The target is an RND transporter from Pseudomonadota, possibly just one domain of it: MKKLLIAGLLGSCLSLSAHASDEHAGHHGAVQTEASMSQGEVRKVDMASGKVTLRHGPIANLGMPPMTMVFTAKDKSQLEGLAVGDKVQFAADKEGSQYVVTELKAAD

The starting design is a 67-residue minibinder: SSRRERREEMKEEMLNFLKSNGFSEQAIAFFENQFREFQEMEFSDEEFEQFMSEMMAFLLEMKRNDG

This is the structural model for those sequences.
């Protein structure tokens, strides 16, 4: 039963791509940093390694769909005061094979 | 424990799929790094399975963009 999960996942991916049907221009960094920020919810904070796990919505500049992912904070002090369940706005970028958070602030 | 063994089996199945379908070394390394981070967390089985599903969707999108 459990080993069939990977094979069945391919069918579910099609529904995620339906969200991007009407936007075909202006996705490449023409917006302000605050306008390009993504939304997320903190799932874990690791101050020792400077990492944060976010359950996030789409990240347009990286072509990333909604998912839960571990990011490295460029500045560990951005993680101070964060708690599991906090809602945040953040900017992310790709550095090599790693994904980093360059800006992060509380959503409220 | 048996949960850890089950998740290691899921990891190996994913790795075999990625290698057999020509995914890049960068994509495979990214998956391995994310899997290690997630295995160190106290996620429910449902949350862990959702992570694997979302990871597969992302890696497939990366591969399509590699041309």
């Amino acid at each position: 039963m459990k080993k069939l999960l990977i094979a069945g996942l391919l069918g579910s991916c099609l529904s995620l791509s339906a969200h991007a049907s009407d936007e075909h221009a202006g996705h490449h960094g023409a917006v302000q940093t605050e306008a390009s920020m993504s939304q997320g919810e903190v799932r874990k904070v690791d101050m020792a390694s400077g990492k944060v796990t976010l359950r996030h919505g789409p990240i347009a500049n990286l072509g990333m769909p909604p998912m839960t992912m571990v990011f490295t904070a460029k500045d560990k002090s951005q993680l101070e005061g964060l708690a599991v369940g906090d809602k945040v706005q953040f900017a992310a970028d790709k550095e090599g094979s790693q994904y980093v958070v360059t800006e992060l602030k509380a959503a409220d | 424990s048996s949960r850890r063994e089950r998740r290691e089996e899921m990891k190996e199945e994913m790795l075999n799929f990625l290698k057999s379908n020509g995914f890049s070394e960068q994509a495979i390394a990214f998956f391995e790094n994310q899997f290690r981070e997630f295995q160190e967390m106290e996620f429910s089985d449902e949350e862990f399975e959702q992570f694997m599903s979302e990871m597969m969707a992302f890696l497939l999108e990366m591969k399509r963009n590699d041309g």

The binder's second and third helices lie against the target's strands and an adjoining loop. There the target offers charged side chains (Lys44, Lys51), threonines (Thr53, Thr68) and a largely nonpolar patch (Met64, Met67, Met69, Val70, Tyr99). All structures and outcomes here are computed, and none has been tested by experiment.

## Trial 1: Position 37

Binder Glu37, in helix 2, rests on target Val70 and forms a salt bridge with Lys51. Does Glu37 to Asp retain, exceed or fall short of the starting design's predicted binding?

Prediction: It exceeds it and becomes the current lead. Asp37 keeps the same contacts, so they do not explain the gain, though a shorter acid may give up less flexibility on pairing.

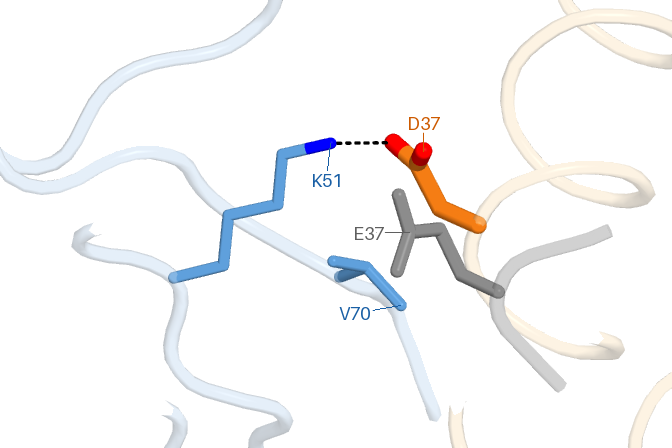
Glu37 to Asp beside target Lys51 and Val70, with the old side chain gray, the new one orange and target residues blue. In every panel, a dashed line is a polar contact in that particular model; the discussion ignores those that don't recur across predictions.

## Trial 2: Positions 47 and 56

In binder helix 3, Glu47 forms a salt bridge with target Arg43, while Met56 has no lasting target contact. Do Glu47 to Asp and Met56 to Tyr together benefit modelled binding?

Prediction: Yes, and both are carried forward. Asp47 keeps the bridge and Tyr56 stays off the interface, while binder Phe38 gains target Thr53 and binder Met41 gains target Asp46. The helices may sit better, but neither mutation can be credited alone.

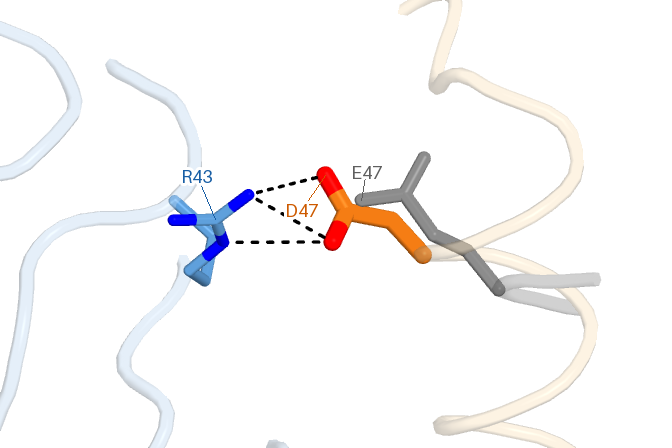
Glu47 to Asp beside target Arg43.

## Trial 3: Positions 37 and 58

Binder Asp37 pairs with target Lys51, and binder Phe58, in helix 3, covers target Met64, Pro65 and Met67. Compared with the current lead, do Asp37 to Leu and Phe58 to Tyr improve predicted binding?

Prediction: No, it is on a par, and neither is kept. Leu37 touches Lys51 and Val70 without the salt bridge, and Tyr58 covers the same three residues. The bridge may be dispensable, or the mutations may offset each other.

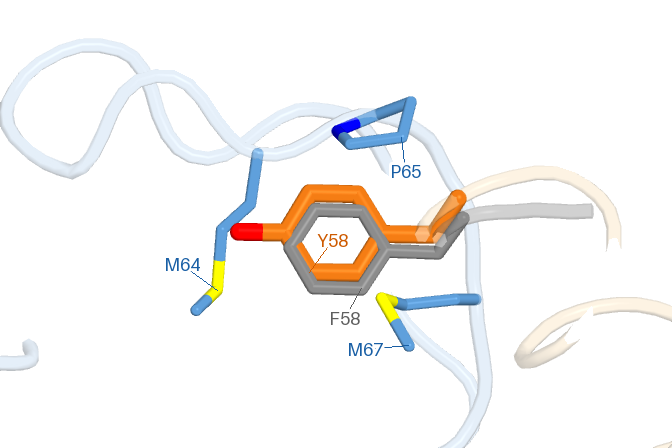
Phe58 to Tyr beside target Met64, Pro65 and Met67.

## Trial 4: Position 54

Binder Glu54, in helix 3, touches target Met67 and hydrogen-bonds to both the backbone and side chain of Thr68. How does Glu54 to Gln compare with the current lead in predicted binding?

Prediction: It falls short and is dropped. Gln54 keeps Met67 and the backbone bond but loses the other bond, and binder Met41 leaves target Asp46 and Lys51. A neutral amide may be a weaker partner here than a charged carboxylate.

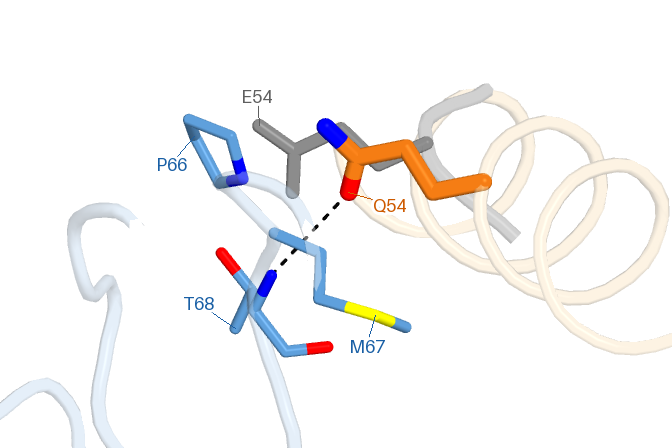
Glu54 to Gln beside target Pro66, Met67 and Thr68.

## Trial 5: Position 58

The ring of binder Phe58 lies across target Met64, Pro65 and Met67. Is Phe58 to Leu expected to benefit binding?

Prediction: No, it is detrimental, so Phe58 stays. Leu58 reaches only Met67, while binder Phe38 gains target Thr68 and binder Met41 loses target Asp46. Leaving both Met64 and Pro65 uncovered may be the cost.

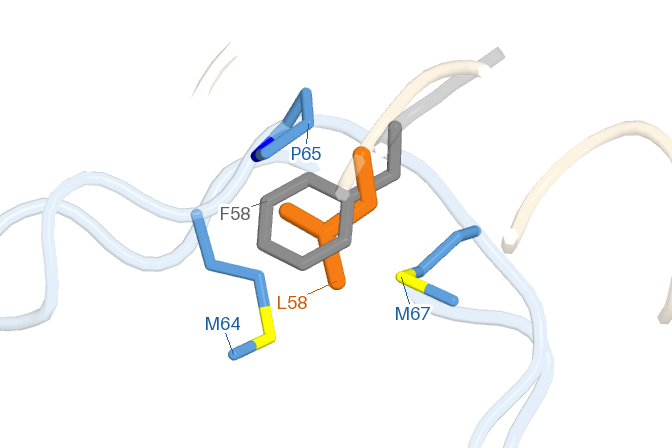
Phe58 to Leu beside target Met64, Pro65 and Met67.

## Trial 6: Position 38

Binder Phe38, in helix 2, sits against target Thr53 and Val70. Does Phe38 to Met improve predicted binding over the current lead?

Prediction: No, it declines, and the mutation is dropped. Met38 touches Thr53, Thr68 and Met69, and the binder shifts, separating its Gln34 from target Met69 and its Asp37 from target Lys51. The long, flexible chain may pull its neighbours out of place.

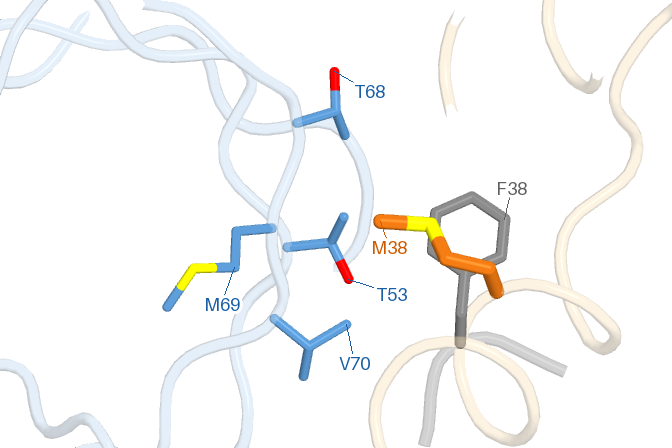
Phe38 to Met beside target Thr53, Thr68, Met69 and Val70.

## Trial 7: Position 38

Binder Phe38 still presents an uncharged ring to target Thr53 and Val70. Would Phe38 to Lys match, exceed or fall short of the current lead's modelled binding?

Prediction: It falls short, and Phe38 remains. Lys38 trades that packing for a hydrogen bond to the Thr68 backbone, and binder Met41 loses target Asp46 and Lys51. One bond probably cannot repay placing a charge in fairly nonpolar surroundings.

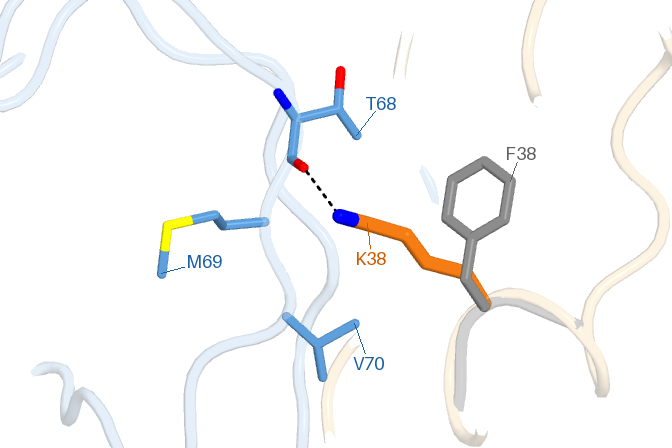
Phe38 to Lys beside target Thr68, Met69 and Val70, with the old binder laid onto the new pose.

## Trial 8: Positions 41 and 50

Binder Met41, in helix 2, contacts target Lys44, Val45, Asp46 and Lys51, while binder Gln50, in helix 3, only grazes target Thr68. Are Met41 to Ile and Gln50 to Tyr beneficial for predicted binding?

Prediction: No, the pair is detrimental and is discarded. Ile41 touches just Lys44 and Thr53, and Tyr50 meets target Arg55. The binder moves, and its Glu42 loses a backbone hydrogen bond to Lys44. Branched isoleucine may lack methionine's reach, though Tyr50 could equally be responsible.

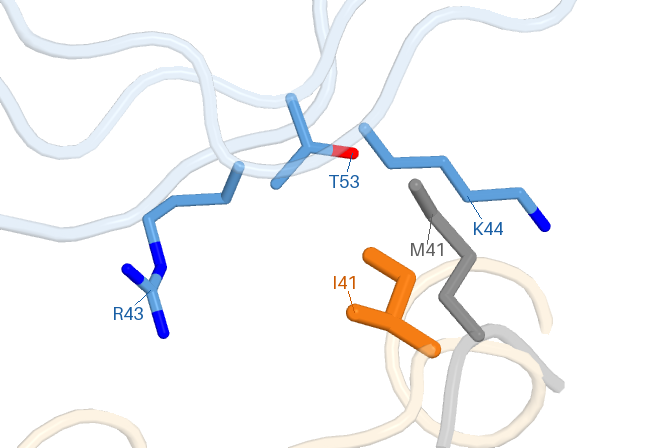
Met41 to Ile beside target Arg43, Lys44 and Thr53, with the old binder laid onto the new pose.

## Trial 9: Position 58

Binder Phe58 again spans target Met64, Pro65 and Met67. Against the current lead, does Phe58 to Val improve computed binding?

Prediction: No, it is on a par, and the lead is unchanged. Val58 holds Pro65 and Met67. The binder resettles, bringing its Phe30 onto target Met67 and its Phe38 onto Thr68 and Met69, although its Glu54 leaves Met67. This repacking may compensate for the missing ring.

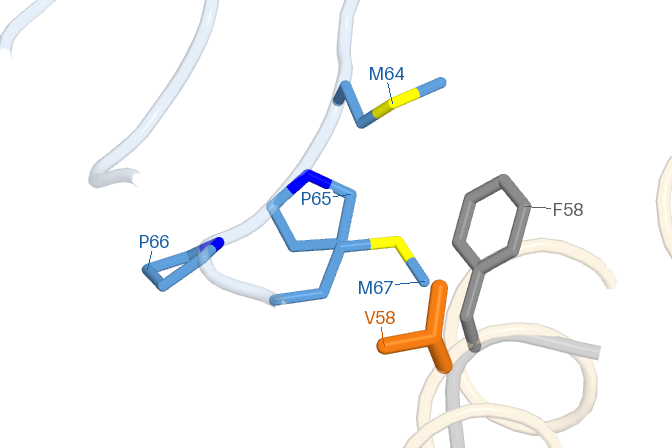
Phe58 to Val beside target Met64, Pro65, Pro66 and Met67.

## Trial 10: Positions 30 and 34

In binder helix 2, Phe30 nestles against target Met64, Met69 and Tyr99. Binder Gln34 touches target Met69 and Val70 and hydrogen-bonds to the Val70 backbone. Do Phe30 to Leu and Gln34 to Trp together retain, exceed or fall short of the current lead's predicted binding?

Prediction: They fall far short and are dropped. The binder cannot be placed reliably, so no new contacts can be read. Leucine may underfill the patch, or tryptophan may crowd the strand and forfeit the bond.

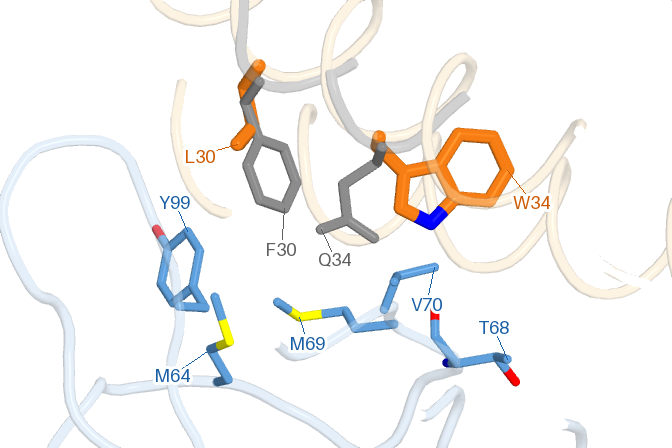
Phe30 to Leu and Gln34 to Trp near target Met64, Met69, Val70 and Tyr99, with the variant laid onto the earlier pose.

## Trial 11: Position 38

Binder Phe38 continues to contact target Thr53 and Val70. Can Phe38 to Val be expected to benefit binding?

Prediction: Yes, and it joins the current lead. Val38 only brushes Val70, binder Met41 loses target Asp46, and binder Phe43 loses target Arg43. These losses do not explain the gain. Perhaps a compact nonpolar residue fits more easily than phenylalanine, methionine or lysine.

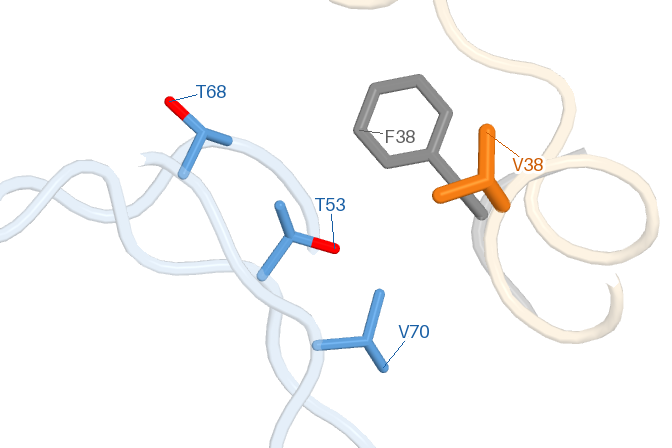
Phe38 to Val beside target Thr53, Thr68 and Val70.

## Trial 12: Positions 54 and 58

Binder Glu54 touches target Met67 and bonds to Thr68, and binder Phe58 covers target Met64, Pro65 and Met67. Do Glu54 to Tyr and Phe58 to Leu improve on the current lead's predicted binding?

Prediction: No, it declines sharply, and both are discarded. No dependable binding position emerges. Leu58 was already unfavorable alone in an earlier lead, and replacing the acid with a bulky ring probably adds to the damage.

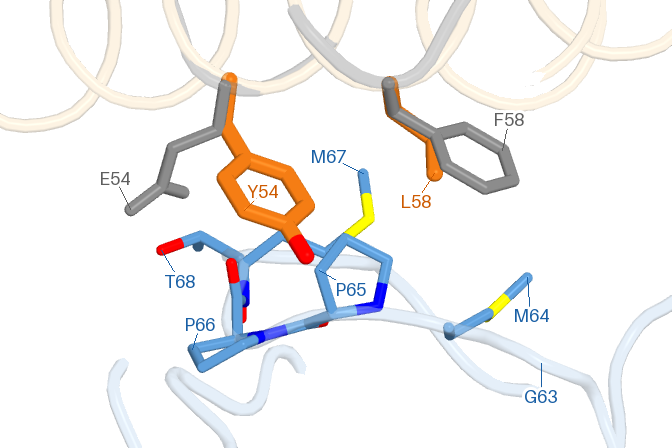
Glu54 to Tyr and Phe58 to Leu near target Met64, Pro65, Met67 and Thr68, with the variant laid onto the earlier pose.

## Trial 13: Positions 54 and 58

Binder Glu54 still bonds to target Thr68, and binder Phe58 still covers the target loop. With Glu54 to Asp and Phe58 to Tyr, is the current lead's modelled binding retained, exceeded or reduced?

Prediction: It is exceeded, and both are carried forward. Tyr58 keeps Met64, Pro65 and Met67. Asp54 keeps Met67 and only the backbone bond to Thr68, as Gln54 did, which hints that charge matters more than the second bond. The contacts do not reveal which mutation brings the gain.

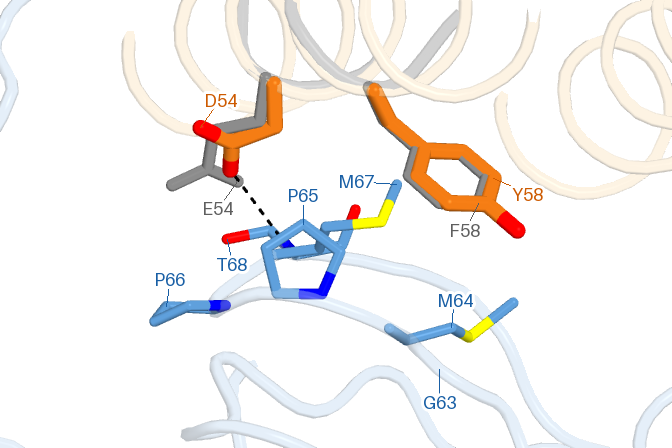
Glu54 to Asp and Phe58 to Tyr beside target Met64, Pro65, Met67 and Thr68, with the old binder laid onto the new pose.

## Trial 14: Position 26

Binder Gln26, in helix 2, makes no consistent target contact. Is Gln26 to Glu beneficial for predicted binding?

Prediction: No, it is inconsequential and is not kept. Glu26 only skims target Lys94, probably too loosely for the opposite charges to help. Binder Asp54 also gains a hydrogen bond to target Thr68, without evident benefit.

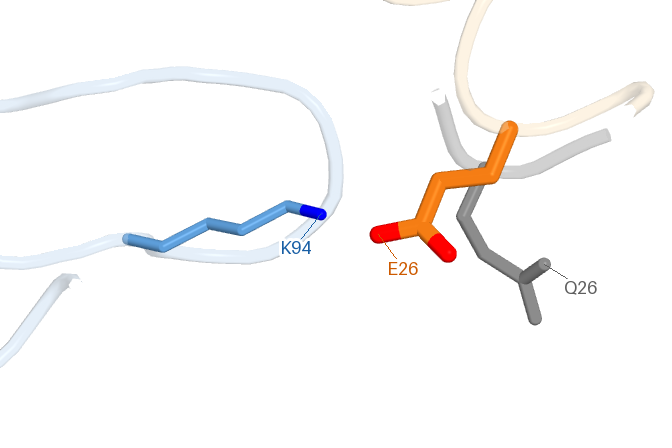
Gln26 to Glu beside target Lys94.

## Trial 15: Position 43

Binder Phe43, in the loop between helices 2 and 3, leans on target Thr53 and Val70. Compared with the current lead, does Phe43 to Val improve computed binding?

Prediction: Yes, it improves, and Val43 is carried forward. It touches only Thr53, so added contact is not the explanation. A smaller side chain may let the binder's loop settle more comfortably.

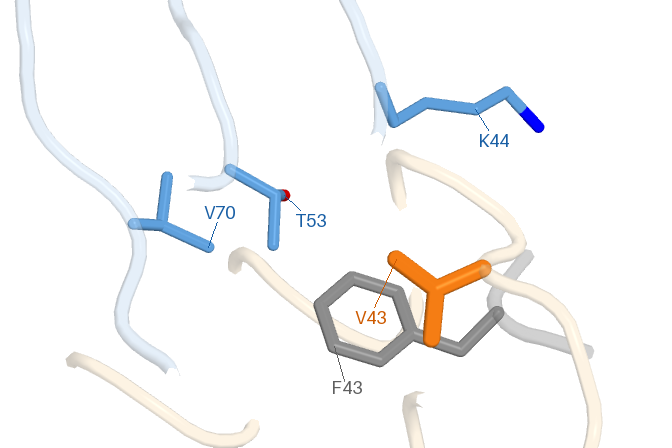
Phe43 to Val beside target Lys44, Thr53 and Val70.

## Trial 16: Position 20

Binder Ser20, in helix 1, has no persistent contact with the target. Does Ser20 to Glu retain, exceed or fall short of the current lead's predicted binding?

Prediction: It roughly retains it, and the lead stands. Glu20 also stays clear of the target, so its charge presumably finds no partner there.

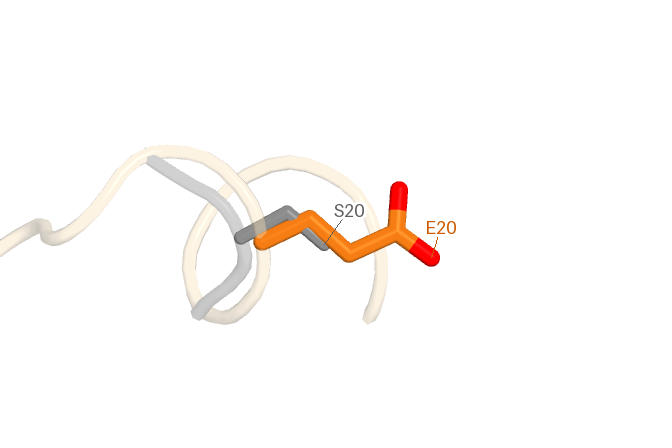
Ser20 to Glu, with no target residue close enough to be drawn.

## What the predictions favor

The best design comes from trial 15 and carries Asp37, Val38, Val43, Asp47, Asp54, Tyr56 and Tyr58. It is predicted to bind far better than the starting design, with a confidently modelled interface: SSRRERREEMKEEMLNFLKSNGFSEQAIAFFENQFRDVQEMEVSDEDFEQFMSDMYAYLLEMKRNDG

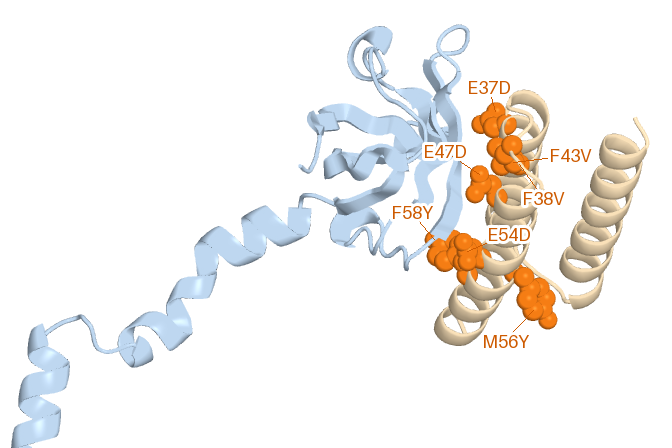
The final complex, with the target pale blue, the binder pale orange and side chains that differ from the start as orange spheres.

The predictions favor covering the target's methionine-rich patch with rings: binder Phe30 on target Met64, Met69 and Tyr99, and binder Tyr58 on target Met64, Pro65 and Met67, although valine is tolerated at 58. Binder Gln34 bonds to the backbone of target Val70, flexible Met41 reaches along the target around Lys44 and Lys51, and the binder backbone at 41 and 42 bonds to Lys44. Positions 30, 34 and 41 were changed only in paired mutations, so their individual importance is uncertain.

Short acids suit the polar contacts, with binder Asp37 facing target Lys51, Asp47 facing Arg43 and Asp54 facing the Thr68 backbone, though only Asp37 was tested alone. Compact valines are favored over phenylalanines at binder positions 38 and 43, near target Val70 and Thr53. The predictions argue against methionine or lysine at 38, leucine at 58, giving up the acid at 54, and the pairs Leu30 with Trp34 and Ile41 with Tyr50.